Scientist: The target is a transcription elongation factor from Acetobacteraceae, possibly just one domain: MSRAFVSEEAEENRASAVPERPVSAHPNLVTPNGLALIDSALASAQAALADTASDDTVRPRRLRDLRYWQARRATAMPIEARTSAPDEVVFGVLVTVKRGRTTSHFRIVGEDEADPAQGLLSYISPLAAALLGAEAGETVEIEGREPVQVLAIDV

The starting binder is a nanobody, numbered sequentially along its chain: QLQLQESGPGLVKPSETLSLTCTVSGGSINLPLVYTGWIRQPPGKGLEWIGHIYYGGITSYNPSLENRVTISVDTSKNQFSLKLSSVTAADTAVYYCARSYYIPGYSAIRTVRGQGTLVTVSS

Predicted complex (target, then binder):
């Protein structure tokens, strides 16, 4: 018996036993851009499922992905873009911070929009949790990290 | 500086409605992730949570009080209020308003509480 028959059966079992993609239990706060990203991902998941007619091995993963984006869309809590800067760091604002000699800019966003390389910080991250509610001029601390000073809050 | 100030009658007759207002200065209550609410301390007893209201108008009340309590927000005045109906002597307490940020997985952060106001229920 070739190894291929045993491996093929084991691979089919692993493919058909696709792990569920965990859905965050946190409130699903979304910016206008975050909502658009979720809507786009949902539409893409629907289109991908429609294209699986000839490949049953990918269908379980595509159904899992569809269930994920359906859940994210169903729980989305849209937060309107602000027209003026608030007195404190809140969801959706652009925060300018100083850490040591480095100045950085972060926007506080939802989990699906987060992209630290683009300065998009998830509201549940340790840095965002330390910044939420801070005022301009305030220094916040994160365990084991250099202190962070809020320089400005913008829309 | 964020400050909370309770206001309202210090004396309420039995069976009437206790009504308190909390005025917030130096910060806003109409913000995502912010909740505002009320706690009380009856004489000689511990603190009792009454309820809170979250961004978007979502309320949560102490089950023992929920049939008698209403918490509401007036965003134009940066105020929130408590109404407790059908009061008895058991509702005599120091009442405090409070504001916190809520992030799941963290303790309530940046909690600010008012100085408290005594409300006595008596004939």
């Amino acid at each position: 018996m070739s190894r291929a028959f045993v491996s093929e059966e084991a691979e089919e079992n692993r493919a058909s036993a696709v792990p569920e993609r965990p859905v965050s239990a946190h409130p699903n706060l979304v910016t206008p851009n975050g909502l658009a990203l979720i809507d786009s991902a949902l539409a893409s998941a629907q289109a991908a499922l429609a294209d699986t007619a000839s490949d049953d091995t990918v269908r379980p993963r595509r159904l899992r992905d569809l269930r994920y984006w359906q859940a994210r869309r169903a729980t989305a809590m849209p937060i309107e873009a602000r027209t003026s800067a608030p007195d404190e760091v809140v969801f959706g604002v652009l925060v300018t911070v100083k850490r040591g000699r480095t100045t950085s800019h972060f926007r506080i966003v939802g989990e699906d929009e987060a992209d630290p390389a683009q300065g998009l910080l998830s509201y549940i991250s340790p840095l965002a949790a330390a910044l939420l509610g801070a005022e301009a001029g305030e220094t916040v601390e994160i365990e084991g990290r250099e202190p962070v000073q809020v320089l400005a809050i913008d829309v | 500086q964020l400050q909370l100030q309770e206001s309202g009658p210090g004396l309420v007759k039995p069976s009437e409605t206790l009504s308190l207002t909390c005025t917030v200065s130096g910060g806003s209550i109409n913000l995502p992730l912010v909740y505002t609410g009320w706690i009380r301390q009856p004489p000689g007893k511990g603190l009792e949570w009454i309820g809170h209201i979250y961004y978007g108008g979502i309320t949560s009340y102490n089950p023992s009080l929920e049939n008698r309590v209403t918490i509401s927000v007036d965003t134009s005045k940066n105020q929130f209020s408590l109404k407790l109906s059908s009061v008895t002597a058991a509702d005599t307490a120091v009442y405090y308003c409070a504001r916190s940020y809520y992030i799941p997985g963290y303790s309530a952060i940046r909690t600010v509480r008012g100085q408290g106001t005594l409300v006595t229920v008596s004939s």

Where do they meet?

Colleague: Every structure and binding effect here is inferred by computation, not observed. The site is mostly loops. The binder's CDR3 loop reaches target E88, H26, P27 and the stretch around A129 and L132, while CDR1 rests on target residues including L29, V90 and Y123. Each round edits the parent sequence, the best binder so far, and is compared with it.

Scientist: What does L31->H/L33->Y/R110->K do?

Colleague: L31 touches target V90, and L33 target L29 and Y123. R110 hydrogen-bonds to the target backbone at A130 and L132 and forms a salt bridge with E138. The predicted effect is strongly negative, with no reliable binding pose. Lysine keeps the charge but may not reproduce arginine's hydrogen bonds, though any of the edits could be responsible.

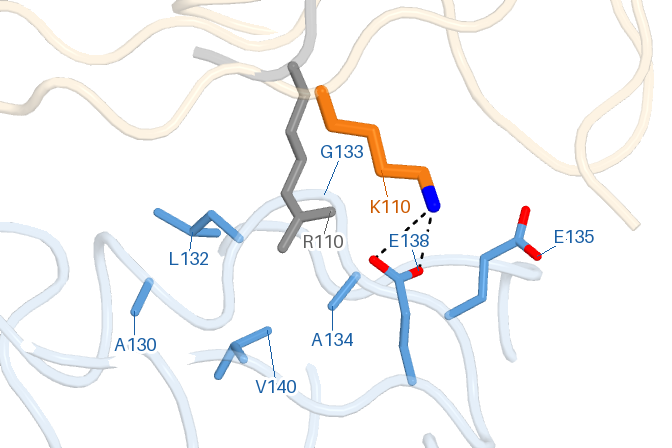
R110->K is shown with the old side chain gray, the new one orange, and target residues including A130, L132 and E138 blue. Here and below, any dashes link polar atoms that lie close in one sampled model; the text counts only contacts that most of the models share.

Scientist: And Y101->T/I103->L/P104->Y?

Colleague: Y101 contacts target E88, L132 and G133; I103, target A129 and L132; P104, target H26 and P27. Together the edits have a large negative predicted effect, and the binder cannot be placed with confidence. Shrinking one anchor and removing proline's rigidity may unsettle CDR3.

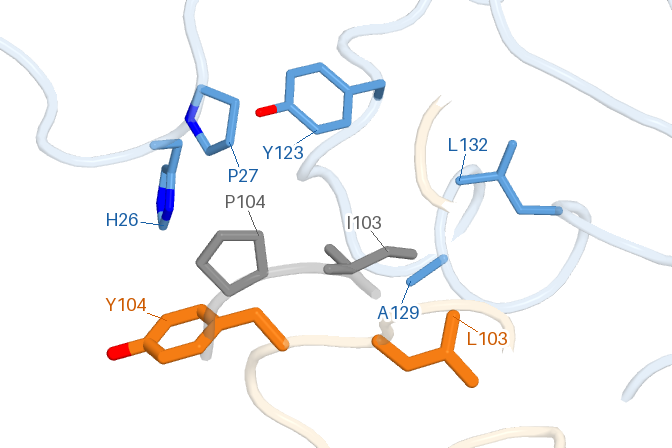
P104->Y/I103->L is overlaid on the parent pose, beside target H26, P27, A129 and L132.

Scientist: What about Y55->F/I103->V/Y106->F?

Colleague: Y55 rests on target I79, and I103 on target A129 and L132. Y106 touches target A129 and hydrogen-bonds to the backbone of target I124. The predicted effect is neutral, so the parent sequence stays. F55 keeps its contact, V103 loses target L132, and binder P104 loses target P27. F106 gives up the hydrogen bond but gains packing against target P126, which may compensate.

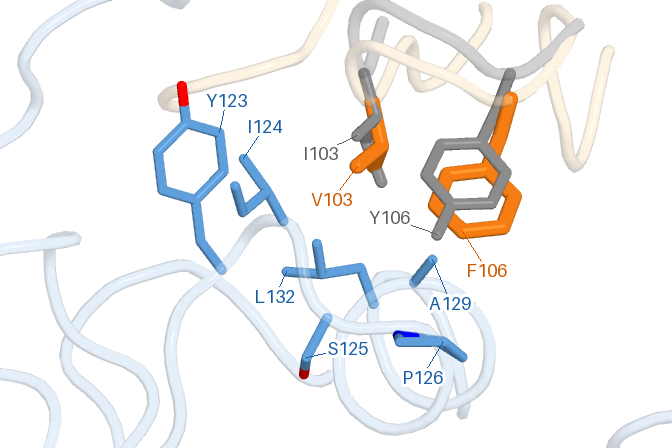
Y106->F/I103->V appears with target I124, P126, A129 and L132.

Scientist: How does L33->F/R110->S fare?

Colleague: L33 sits against target L29 and Y123, while R110 holds the target backbone and E138. The prediction is sharply negative, and no dependable pose emerges. Serine is probably too short, and lacks the charge, to replace arginine, but the bulkier F33 could also contribute.

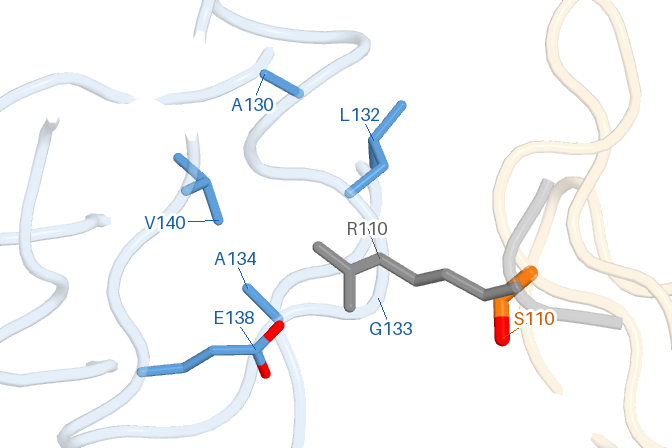
R110->S is overlaid on the parent pose, near target A130, L132 and E138.

Scientist: What happens with Y101->W?

Colleague: Y101 hydrogen-bonds to target E88 and lies against it, L132 and G133. The predicted effect is positive, and W101 enters the parent sequence. Tryptophan loses the hydrogen bond here but keeps the packing and reaches target V90. Its larger ring probably covers this partly hydrophobic patch better.

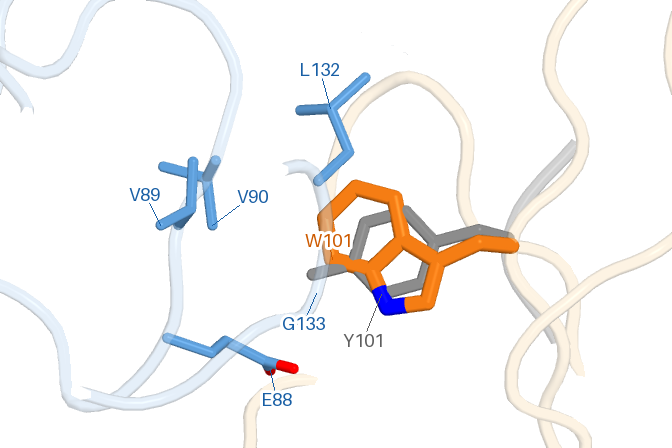
Y101->W is shown among target E88, V90, L132 and G133.

Scientist: And S28->D/L33->F/P104->H?

Colleague: S28 grazes target E88. L33 now contacts target L29, Y123 and L132, and P104 target H26, P27 and Y123. This round comes out strongly negative in the prediction. D28 gains a salt bridge to target R82 and F33 keeps its partners, but H104 only brushes target H26. Binder L31 also loses target V90. Losing proline's packing is a plausible cause, though not an isolated one.

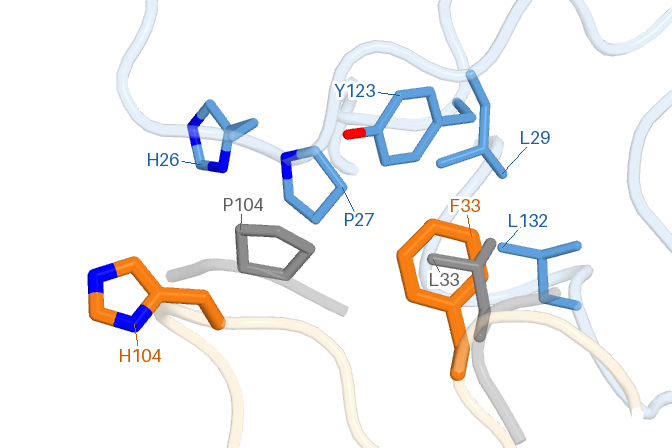
L33->F/P104->H appears beside target H26, P27, L29 and Y123.

Scientist: What does R110->Y do alone?

Colleague: Besides its backbone hydrogen bonds and salt bridge, R110 lies over target G133 and A134. The predicted effect is heavily negative, leaving no trustworthy pose. This single edit shows that the position matters, probably because tyrosine can neither pair a charge with target E138 nor donate several hydrogen bonds.

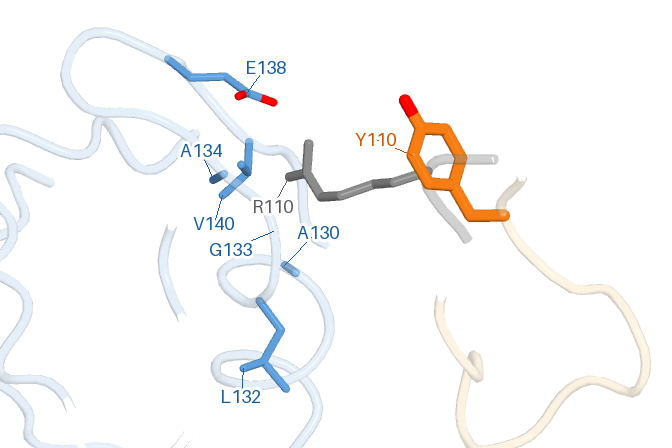
R110->Y is overlaid on the parent pose, with target G133, A134 and E138.

Scientist: What about S60->N?

Colleague: S60, in CDR2, has no lasting contact with the target. Predicted binding is essentially unchanged, and the edit is not kept. Asparagine makes no steady contact either, which likely explains the indifference, although binder L33 loses target L132.

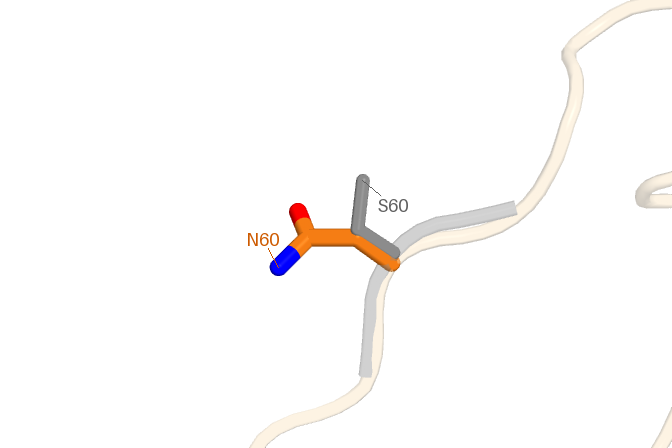
S60->N is shown with no target residue near enough to draw.

Scientist: How about I103->R/Y106->Q?

Colleague: Both old residues rest on target A129, and I103 also on target L132. The pair has a negative predicted effect. R103 retains only A129, and Q106 has no steady partner. These nonpolar target residues probably suit hydrophobic side chains better than flexible polar ones.

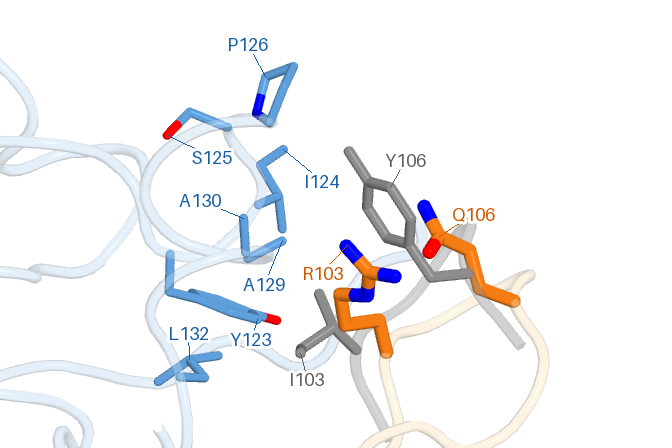
I103->R/Y106->Q appears with target I124, P126, A129 and L132.

Scientist: And L31->N/S107->G?

Colleague: L31 leans on target V90, while S107, in CDR3, makes no stable contact. The predicted effect is positive, so both edits carry forward. N31 merely skims V90, and G107 stays out of contact. Binder Y55 shifts from target I79 to M77, and binder P104 loses target P27. These contacts don't explain the gain.

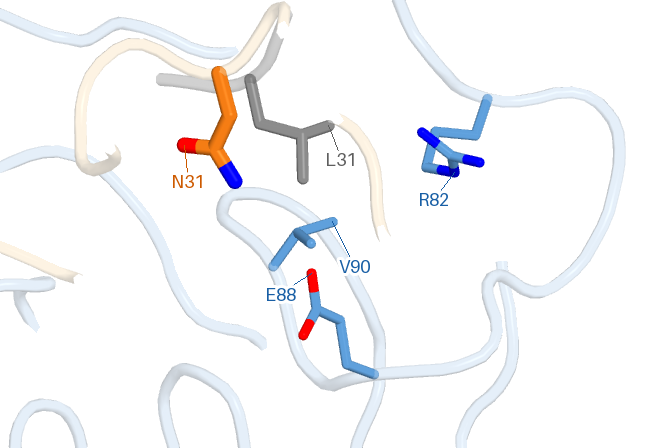
L31->N is shown near target R82, E88 and V90.

Scientist: What comes of Y54->W/G56->N/S100->T?

Colleague: In CDR2, Y54 grazes target P27; neither G56 nor CDR3's S100 holds a contact. The prediction is positive, and all three join the parent sequence. None of the new residues steadily touches the target. However, binder W101 gains a hydrogen bond to target E88, P104 regains target P27, and Y106 packs against target I124, while binder L33 and Y55 lose target L132 and M77, respectively. The edits may help indirectly by settling CDR3.

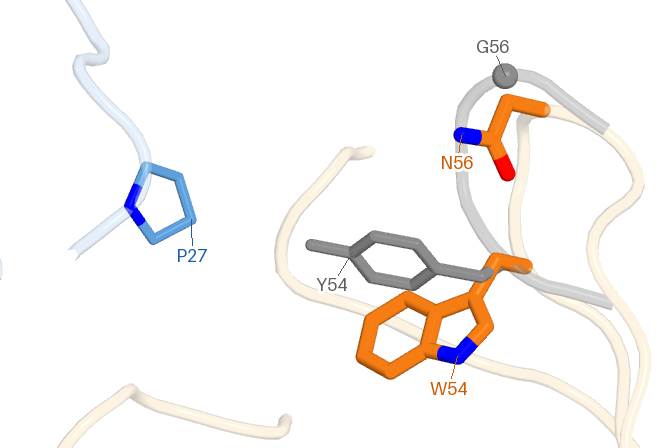
Y54->W/G56->N appears with target P27.

Scientist: What about W101->Y/Y106->I/I109->T?

Colleague: W101 covers target E88, V90, L132 and G133. Y106 engages target I124, P126 and A129, and I109 brushes target A129 and L132. Here the predicted effect is negative. Y101 hydrogen-bonds to the backbone of target V89 but loses E88 and V90. I106 loses the backbone hydrogen bond and, like T109, touches only lightly. Reduced aromatic packing is a likely cost.

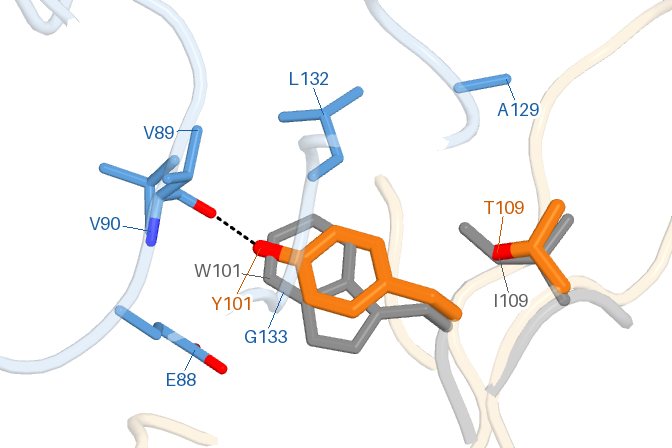
W101->Y/I109->T is shown beside target E88, V89, V90, A129 and L132.

Scientist: And G26->Y/N31->G?

Colleague: Both are peripheral CDR1 positions, G26 brushing target D87 and E88, and N31 target V90. The edits are predicted to have a negative effect. Y26 only grazes D87, and G31 loses contact. Binder S28 gains a backbone hydrogen bond with target E88, while binder W101 loses its bond to that residue. Relocating a glycine may reshape CDR1 at W101's expense.

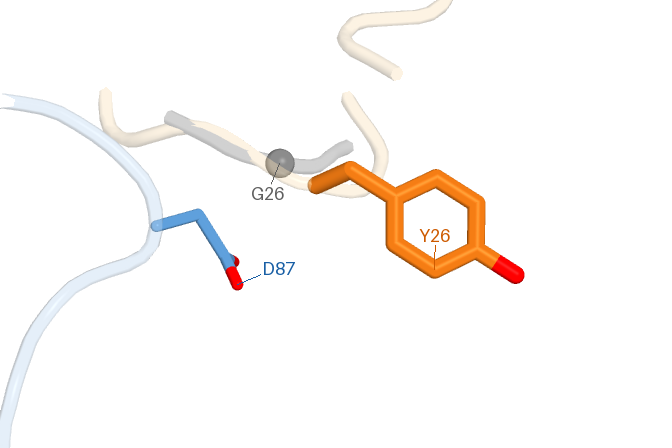
G26->Y appears next to target D87.

Scientist: How does L33->Y/G105->S/Y106->L turn out?

Colleague: L33 contacts target L29 and Y123, G105 skims target H26, and Y106 bonds to target I124's backbone while covering P126 and A129. The predicted effect is strongly negative, with no convincing pose. Crowding at 33, reduced backbone freedom at 105 or the missing ring at 106 could each contribute.

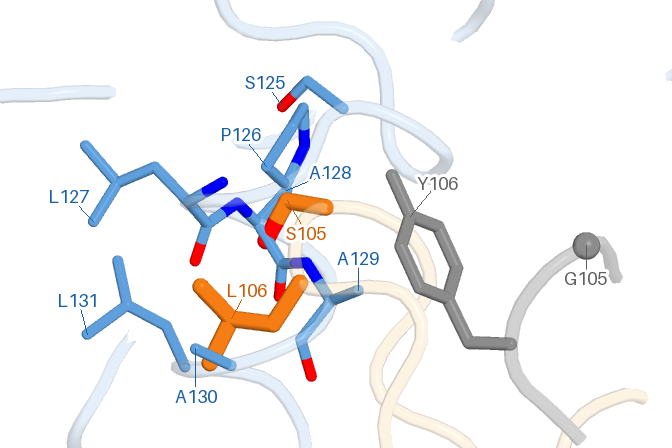
Y106->L/G105->S is overlaid on the parent pose, near target S125, P126 and A129.

Scientist: What does W101->D do?

Colleague: W101 hydrogen-bonds to target E88 and spans V90, L132 and G133. A large negative effect is predicted, and the binder's placement becomes uncertain. Aspartate removes the broad ring and would put a negative charge near target E88, probably adding repulsion to lost packing.

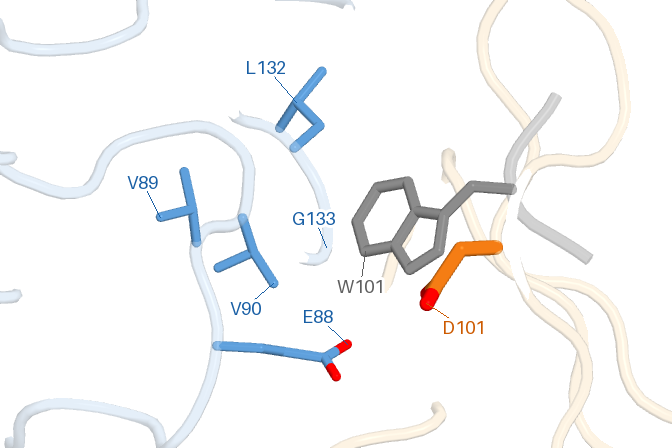
W101->D is shown with target E88, V90, L132 and G133.

Scientist: Which design is best overall?

Colleague: The one carrying L31->N/Y54->W/G56->N/S100->T/Y101->W/S107->G, with a confidently modelled interface and far better predicted binding than the start: QLQLQESGPGLVKPSETLSLTCTVSGGSINNPLVYTGWIRQPPGKGLEWIGHIWYNGITSYNPSLENRVTISVDTSKNQFSLKLSSVTAADTAVYYCARTWYIPGYGAIRTVRGQGTLVTVSS

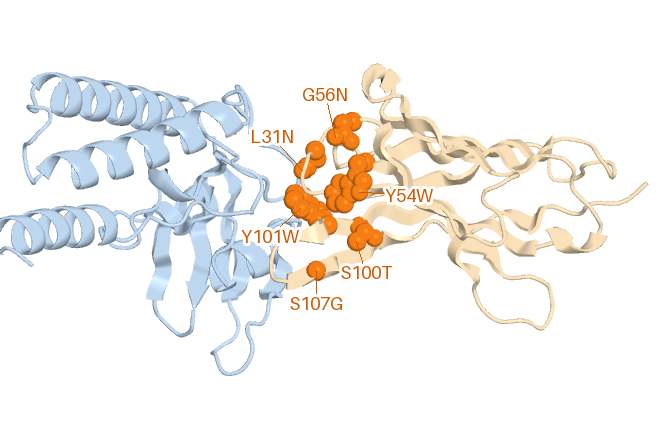
The whole final complex shows the target pale blue, the binder pale orange, and side chains changed from the start as orange spheres.

Scientist: So what does this target want from a binder?

Colleague: The predictions favor an interface carried by CDR3. Binder R110 pairs with target E138 and bonds to nearby backbone, while binder R99, never edited, pairs with target E88. Binder position 101 favors a large aromatic, tryptophan over tyrosine, across target V90 and L132.

Combined edits suggest, less firmly, a hydrophobic residue at binder 103 against target A129, proline at 104 against target H26 and P27, an aromatic at 106 over target P126 and A129, and leucine at 33 against target L29 and Y123. Edits outside direct contact can help too.

The predictions argue against replacing binder R110 or putting an acid at 101 and, more tentatively, against aromatics at 33 or 104 and flexible polar side chains at 103 and 106.